Scientist: The target is an SRPBCC family protein from Actinomycetes: MTRVRGSIDIERPVEEVFDTLADQRLEVRYNEEMTSSVKLTEGPIGVGTRFHATLRGRRPLGVDIEFTRVQRPHLLASRSVTAGTVADGALALTSVPGGTRLSWDWQVRLPRFDRLAGPLVWLLGSRQERRIWTGLKRYLEGGAR

The starting design is a 63-residue minibinder: DDDDEEDERRAEELAERFIEEARDYGSTGARFIVFLQTLAESGDLSDATMRRFVRRLLAYVLE

Predicted complex (target, then binder):
Amino acid sequence: MTRVRGSIDIERPVEEVFDTLADQRLEVRYNEEMTSSVKLTEGPIGVGTRFHATLRGRRPLGVDIEFTRVQRPHLLASRSVTAGTVADGALALTSVPGGTRLSWDWQVRLPRFDRLAGPLVWLLGSRQERRIWTGLKRYLEGGAR
Amino acid sequence: DDDDEEDERRAEELAERFIEEARDYGSTGARFIVFLQTLAESGDLSDATMRRFVRRLLAYVLE
């Protein structure tokens, strides 16, 4: 099991950042690799809400996402499954001068874990998270208001 | 013996596919998802071959 974590500051109010994150369908707007995100459950977004997202590539790559804790505007926890790999954790938001600090903290469990695979998970996972949340920063700061 | 050689050939094919697909994504986070998918397809490799396979992928990513 490998832990992937980091943080970024976004110059927008915490409620705006949270509401953007909580509607997982919006990720297609700031993650250029995501081609679709479909809400699978009916009703308002909350604990137990599920999405299926698809990433671009030579073959479609799917991610199943379920929210496990939703505490607006500070905490959004989820469980994601991709090709049998499970990522559990949360996005945490705090107000800071000038905006919001977004922190991510994921535990990644491979279907078959080798000690050498942990460094790849950490390296590639850290790059993925940094890129996605930098995209969110640009999207919120540069466009929608 | 013959199983070891087949195991190594399959690991090499998986590594080459990962490298080709990872180029399609460049340095983006989608490489992580391709990596996870590739690992799922390697589930029947021996532990020794899996270690060599993972080391090859790591060497590529660090280039």
């Amino acid at each position: 099991m490998t832990r992937v974590r980091g943080s970024i500051d976004i110059e927008r109010p915490v409620e705006e950042v949270f509401d953007t994150l909580a509607d997982q369908r919006l990720e297609v707007r700031y993650n250029e690799e995501m081609t679709s995100s479909v809400k699978l459950t009916e009703g308002p977004i909350g604990v137990g809400t599920r999405f299926h997202a698809t990433l671009r590539g030579r073959r479609p790559l799917g991610v199943d996402i379920e929210f496990t804790r939703v505490q607006r505007p500070h905490l959004l926890a989820s469980r994601s499954v991709t090709a049998g790999t499970v990522a559990d954790g949360a996005l945490a938001l705090t107000s800071v001068p000038g905006g919001t600090r977004l922190s991510w903290d994921w535990q990644v469990r491979l279907p078959r874990f080798d000690r050498l695979a942990g460094p790849l998970v950490w390296l590639l996972g850290s790059r993925q998270e940094r890129r996605i949340w930098t995209g969110l920063k640009r999207y919120l700061e540069g466009g929608a208001r | 013996d013959d199983d070891d050689e087949e195991d190594e050939r399959r690991a090499e094919e998986l590594a080459e596919r990962f490298i080709e697909e990872a180029r399609d994504y460049g340095s983006t986070g989608a490489r992580f998802i391709v990596f996870l998918q590739t690992l799922a397809e390697s589930g029947d490799l021996s532990d020794a071959t899996m270690r060599r396979f993972v080391r090859r992928l790591l060497a590529y990513v660090l280039e």

Where do they meet?

Colleague: Binder helices 2 and 3 lie against a largely hydrophobic target helix carrying L116, L120 and L124. Binder helix 1 faces a target loop containing R56, R58 and R59. Every structure and binding outcome here is computed rather than measured.

Scientist: Binder D24 in helix 1 forms a salt bridge with target R58, and L36 in helix 2 rests against target T82 and T85. Does D24E/L36V do anything to binding at all?

Colleague: Yes, it strengthens predicted binding, and this mutant becomes the current lead. Neither new residue holds a steady contact with the target, so the contacts don't explain the gain.

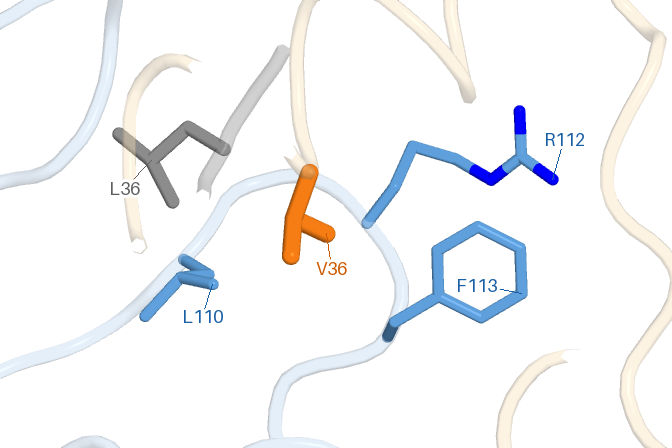
L36V near target L110, R112 and F113 (blue), with the old binder overlaid on the new pose, the old side chain gray and the new one orange. Here and below, any dashes link polar atoms that lie close in one sampled model; the text counts only contacts that most of the models share.

Scientist: In the current lead, Y25 in helix 1 touches target G57, and loop residue L45 touches target F113. Is Y25D/L45W expected to keep, gain or lose binding?

Colleague: It is likely to lose binding, so the lead stands. D25 only grazes target R56, W45 finds no lasting partner, and binder F32 loses target V121. Poorer packing may be responsible, through either mutation.

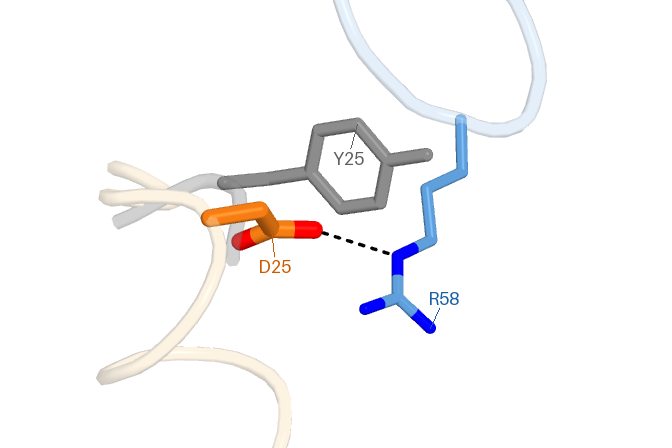
Y25D near target R58, with the old binder overlaid on the new pose.

Scientist: Y25H/T38I replaces that same tyrosine beside target G57, along with T38 in helix 2, which has no stable target contact. How does predicted affinity change?

Colleague: Predicted affinity rises sharply, making this the current lead. H25 hydrogen-bonds to target E33 and meets target R56 through packing and a backbone hydrogen bond. Binder F18 gains target L124, and binder E20 pairs with target R58, while I38 stays unengaged. The new bonds may help, but so might removing the tyrosine or replacing threonine with a residue better suited to a helix.

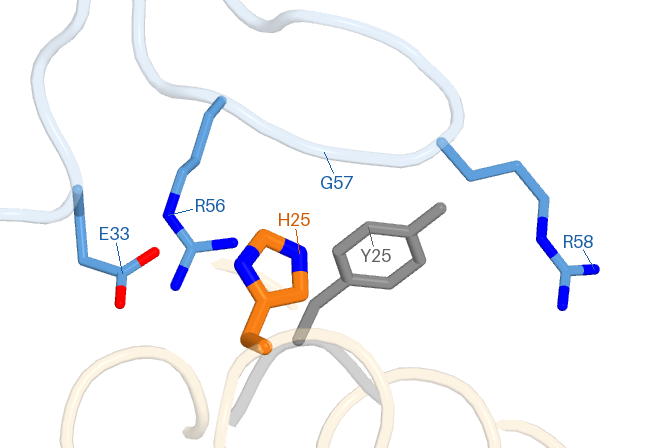
Y25H with target E33, R56, G57 and R58.

Scientist: Binder E24 now forms a salt bridge with target R58, and R51 in helix 3 leans on target L116. Does E24D/R51W affect binding?

Colleague: Yes, it weakens modelled binding and is dropped. D24 keeps the bridge, but W51 hardly reaches target L116, and binder R31 loses target L124. Lost packing is a plausible cause, though the shorter acid could also matter.

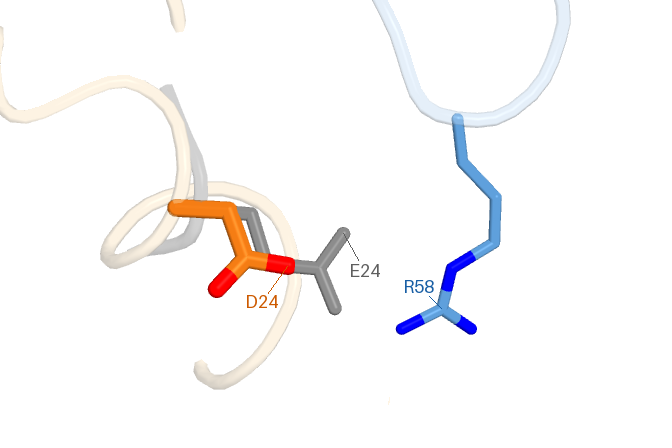
E24D with target R58.

Scientist: Binder A22 in helix 1 has no regular target partner, while I33 in helix 2 touches target E33 and L55. Should A22V/I33P keep, gain or lose binding?

Colleague: It is expected to gain binding and becomes the current lead. V22 makes no steady contact, and P33 retains only target L55. The recent contacts of binder F18 and E20 disappear, as does that of binder F32 with target G125. Contacts don't account for the improvement. Proline is often tolerated near the start of a helix and might steady this one.

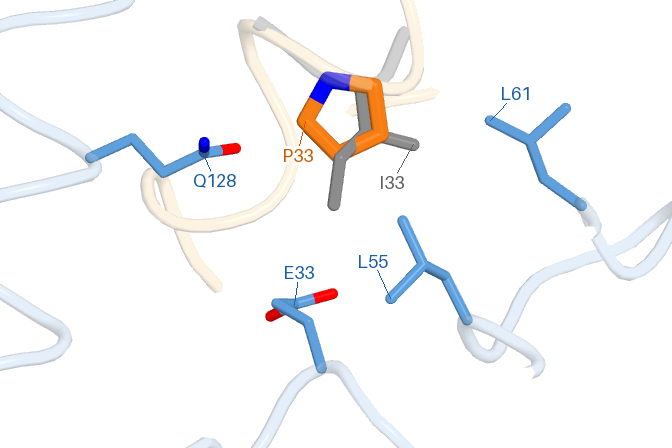
I33P with target E33, L55, L61 and Q128.

Scientist: Binder E24 pairs with target R58, and F35 in helix 2 sits among target L110, L120 and L124. Describe the change in predicted affinity from E24K/F35Y.

Colleague: Predicted affinity falls steeply, and the lead is unchanged. K24 loses the bridge, while Y35 keeps the same leucine neighbours. Binder E21 also loses its bridge to target R59, and H25 its bond to target E33. Lysine probably suits the arginine-rich loop poorly, and a hydroxyl may be costly among leucines.

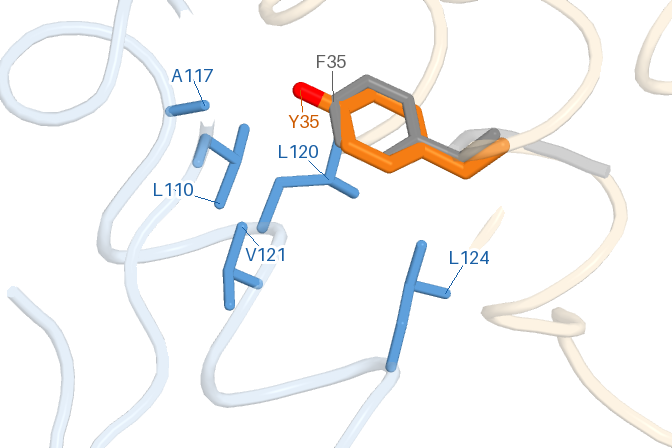
F35Y with target L110, A117, L120, V121 and L124.

Scientist: F35M/D47T changes that leucine-facing phenylalanine and D47 in helix 3, which contacts target F113 and L116. Does it make any difference?

Colleague: Yes, predicted binding weakens, so neither mutation stays. M35 keeps target L120 and L124 but misses L110, and T47 only brushes the old partners. Binder F32 loses target V121 and binder L39 loses target F113, despite gains elsewhere. Packing around target L110 and F113 seems to suffer.

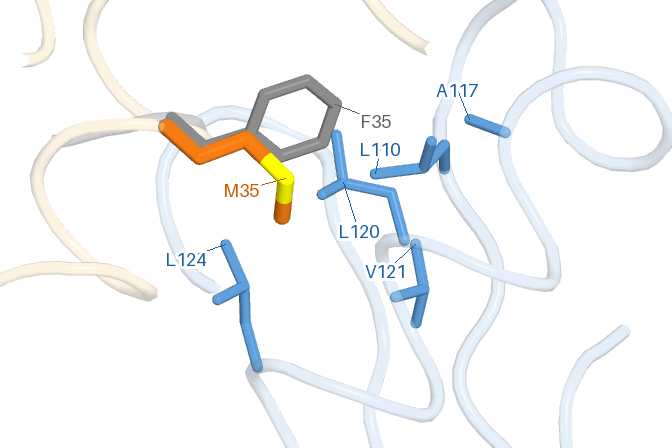
F35M with target L110, A117, L120, V121 and L124.

Scientist: Binder H25 bonds to target E33 and R56. Q37 in helix 2 bonds to the backbone of target R59 and lies against R59 and L61. What is expected of H25A/Q37A?

Colleague: It is likely to keep about the same binding, and the lead stays. A25 disengages and A37 retains only target L61, while binder E21 gains a salt bridge to target R58. Either the lost hydrogen bonds contribute little or the new bridge compensates.

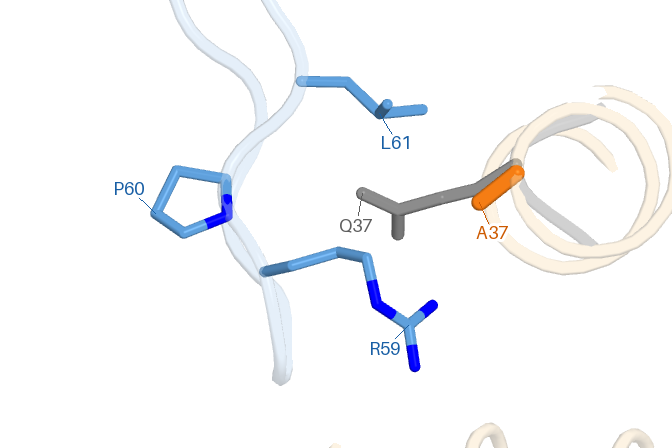
Q37A with target R59, P60 and L61.

Scientist: Binder R17 in helix 1 sits near the like charge of target R59, and V54 in helix 3 touches target A117 and L120. What does R17E/V54F do to predicted affinity?

Colleague: It falls a long way, so the mutant is set aside. E17 bridges to target R58, and F54 adds target F113 and L116. However, binder E21 loses target R59, and H25 loses its hydrogen bonds. The bulky ring may disturb the fit, or the charge reversal may rearrange pairing along the target loop.

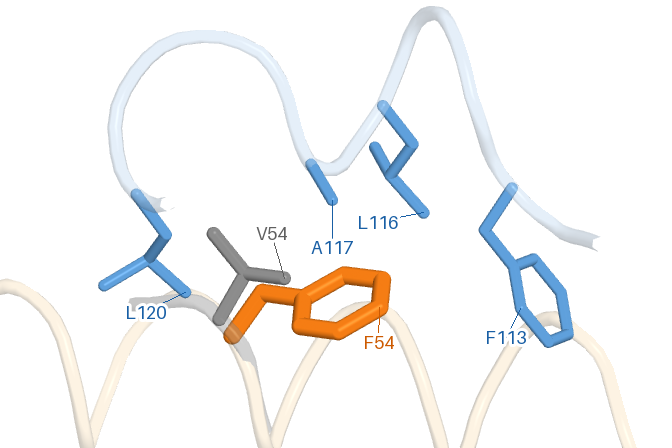
V54F with target F113, L116, A117 and L120.

Scientist: Binder L39 in helix 2 contacts target L110 and F113, and D47 contacts target F113 and L116. Does L39I/D47H alter binding at all?

Colleague: Yes, computed binding weakens, and the lead holds. I39 trades its packing for a backbone hydrogen bond to target R112, and H47 keeps only target F113. Isoleucine branches closer to the backbone than leucine and may fit this patch less well, though either mutation could be responsible.

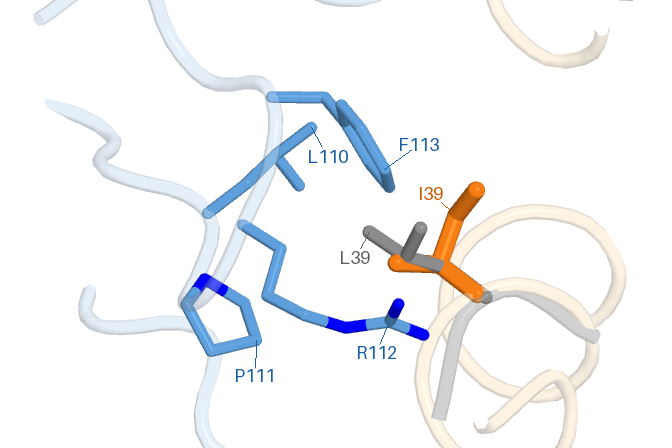
L39I with target L110, P111, R112 and F113.

Scientist: Binder F35 meets target L110, L120 and L124, and Q37 meets target R59 and L61. Would F35Y/Q37P keep, gain or lose binding?

Colleague: It is predicted to lose a great deal and is not kept. The binder shifts, putting Y35 against target V121 and L124, and P37 against target A83. New contacts form elsewhere, but binder H25 loses its backbone bond to target R56, and R31 leaves target L124. Proline this far into helix 2 may distort it, adding to any cost of the hydroxyl.

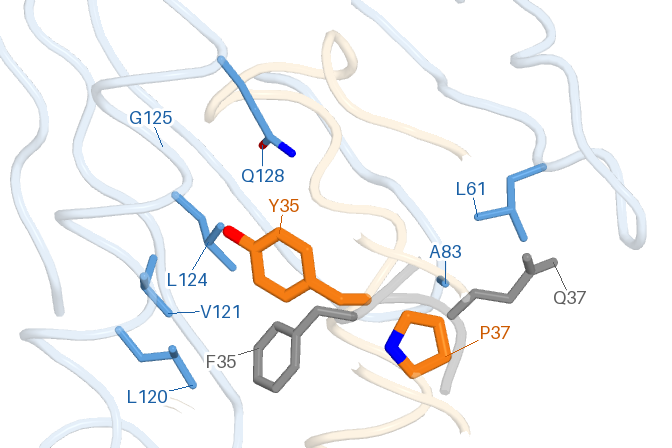
F35Y/Q37P with target residues including A83, L120, V121 and L124.

Scientist: Q37R/G43D changes that glutamine beside target R59 and L61, plus loop residue G43, which skims target R112. How does predicted affinity respond?

Colleague: It holds about steady, leaving the lead in place. R37 preserves the backbone bond and packing despite the like charge of target R59. D43 has no persistent contact, and binder E21 loses its bridge to target R59. Position 37 appears tolerant of side chains that suit a helix.

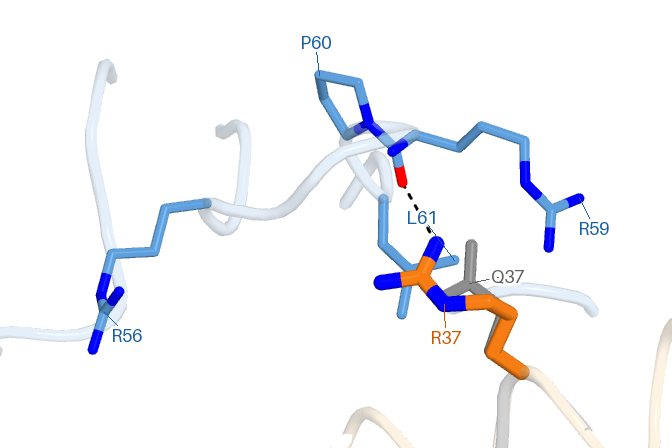
Q37R with target R56, R59, P60 and L61.

Scientist: Binder E24 bridges to target R58, and L57 in helix 3 rests on target L120. Does E24V/L57E do anything to binding?

Colleague: Yes, it greatly weakens predicted binding and is discarded. V24 scarcely meets target R58, E57 still lies against target L120, and binder V61 loses target L124. Removing a salt bridge and placing a charge against leucine could both outweigh the contacts gained elsewhere.

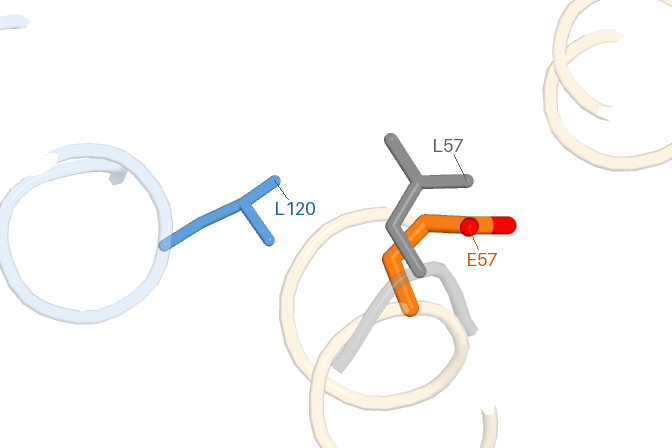
L57E with target L120.

Scientist: Binder P33 touches target L55, and F35 touches target L110, L120 and L124. Is P33L/F35H likely to keep, gain or lose binding?

Colleague: A large loss is expected, so the lead remains. The binder cannot be placed reliably, which leaves no new contacts to interpret. Polar histidine may be a poor match for the leucines, and removing the proline may also matter.

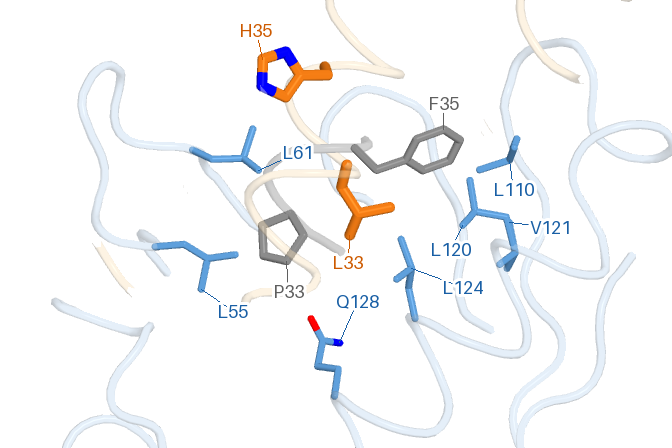
P33L/F35H overlaid on the earlier design's pose, with target residues including L55, L110, L120 and L124.

Scientist: Binder loop residue S46 lightly touches target F113, and L57 contacts target L120. Describe the predicted effect of S46H/L57Y.

Colleague: Predicted affinity drops sharply, and neither mutation is retained. Both new residues keep the old contacts. Binder R31 gains a bridge to target E33, but binder E21 and E24 lose theirs to target R59 and R58. The larger tyrosine might strain the fit across the interface.

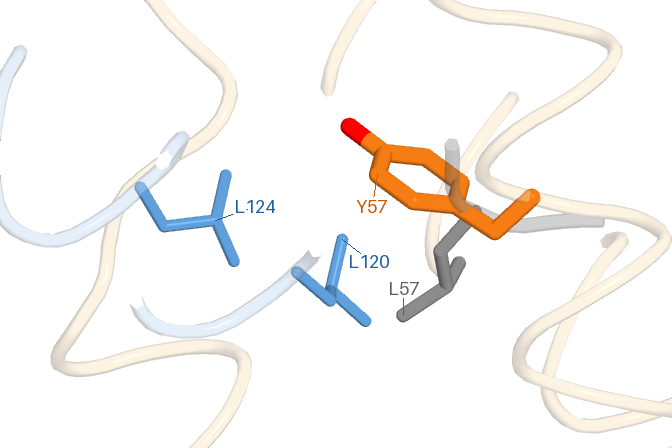
L57Y with target L120 and L124.

Scientist: Binder R31 in helix 2 touches target L124 near the like charge of R127, and L58 in helix 3 covers target P119 and L120. Does R31K/L58Q change binding?

Colleague: Yes, modelled binding weakens, and the lead stands. K31 behaves much as the arginine does, whereas Q58 loses target P119. That suggests a cost to putting a polar side chain on this hydrophobic surface, though the mutations are not separated.

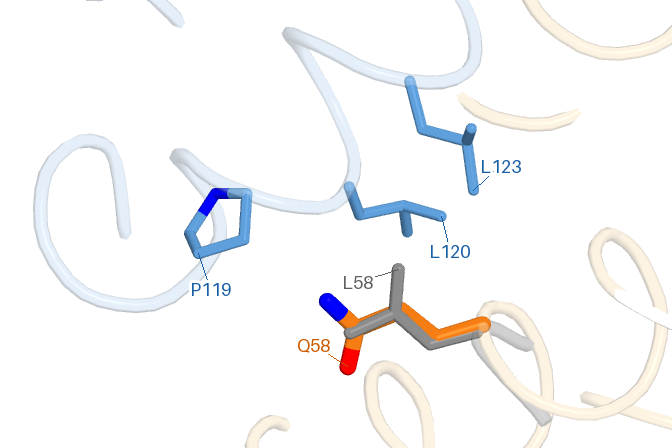
L58Q with target P119, L120 and L123.

Scientist: Binder E41 in helix 2 forms a salt bridge with target R59, and L57 sits on target L120. What is the expectation for E41K/L57Y?

Colleague: It is likely to lose binding heavily and is dropped. K41 loses the bridge, while Y57 stays on target L120. Binder R31 again pairs with target E33, and H25 loses its hydrogen bonds. The charge reversal may hurt, and large predicted losses in both L57Y mutants cast suspicion on the tyrosine.

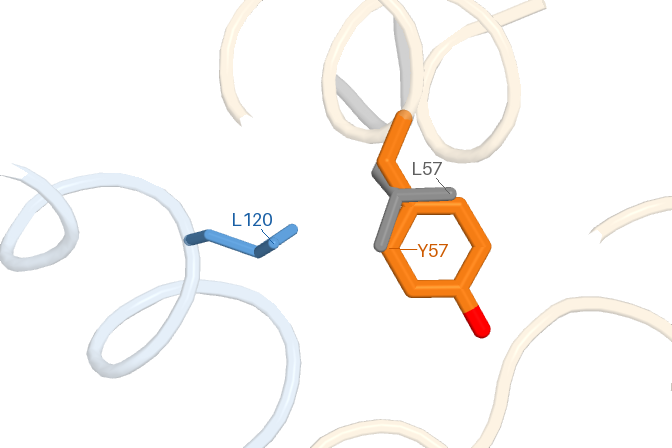
L57Y with target L120.

Scientist: Binder E24 and E41 pair with target R58 and R59, respectively. What happens to predicted affinity with E24P/E41R?

Colleague: It falls, so the lead is kept. P24 has no stable target contact, and R41 lies against the positive charge of target R59. Binder E21 loses its bridge too, and target E33 exchanges binder H25 for R31. Lost charge pairing is a likely cause, and proline may also disrupt helix 1.

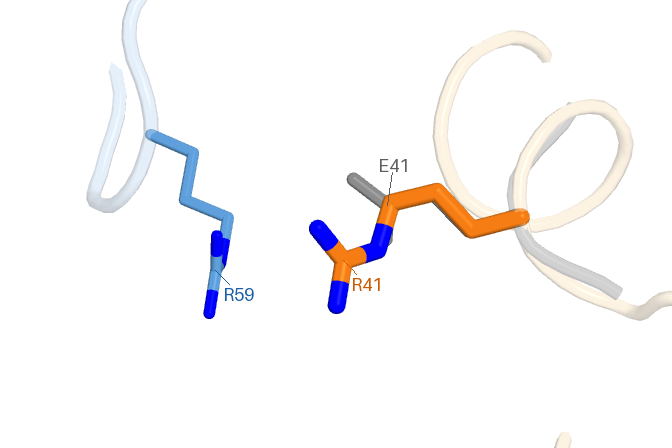
E41R with target R59.

Scientist: Which design comes out best overall?

Colleague: The one carrying A22V/D24E/Y25H/I33P/L36V/T38I, which has a confidently modelled interface and far better predicted binding than the start. Its sequence is: DDDDEEDERRAEELAERFIEEVREHGSTGARFPVFVQILAESGDLSDATMRRFVRRLLAYVLE

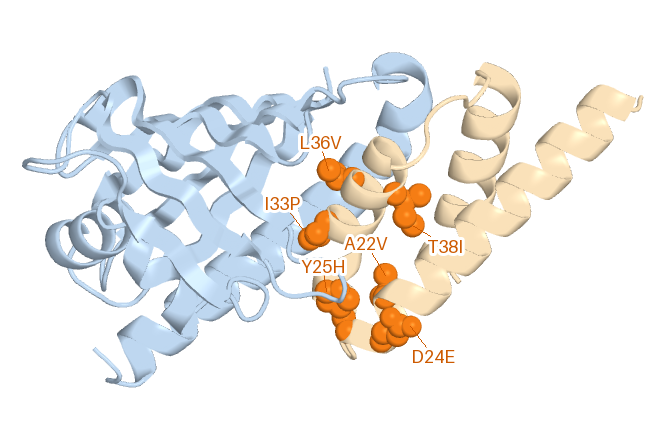
The final complex, with the target pale blue, the binder pale orange and side chains that differ from the start as orange spheres.

Scientist: What does this target want from a binder?

Colleague: The predictions favor a hydrophobic face of well-matched size. Binder F32, F35, V54, L57, L58 and V61 cover the target helix around L120 and L124, while binder L39 and D47 meet target F113. They also favor acids facing the arginine loop, with binder E24 on target R58, and E21 and E41 on target R59. Binder P33 fits against target L55, whereas H25 and Q37 supply hydrogen bonds that appear replaceable.

The predictions argue against polar replacements at binder 35, 57 and 58, bulky rings at 54 and 57, positive charges at 24 and 41, and proline at 24 or 37. Even the conservative F35M and L39I occur in mutants predicted to bind less well. Because the mutations all come in pairs, each preference for a single position remains an inference.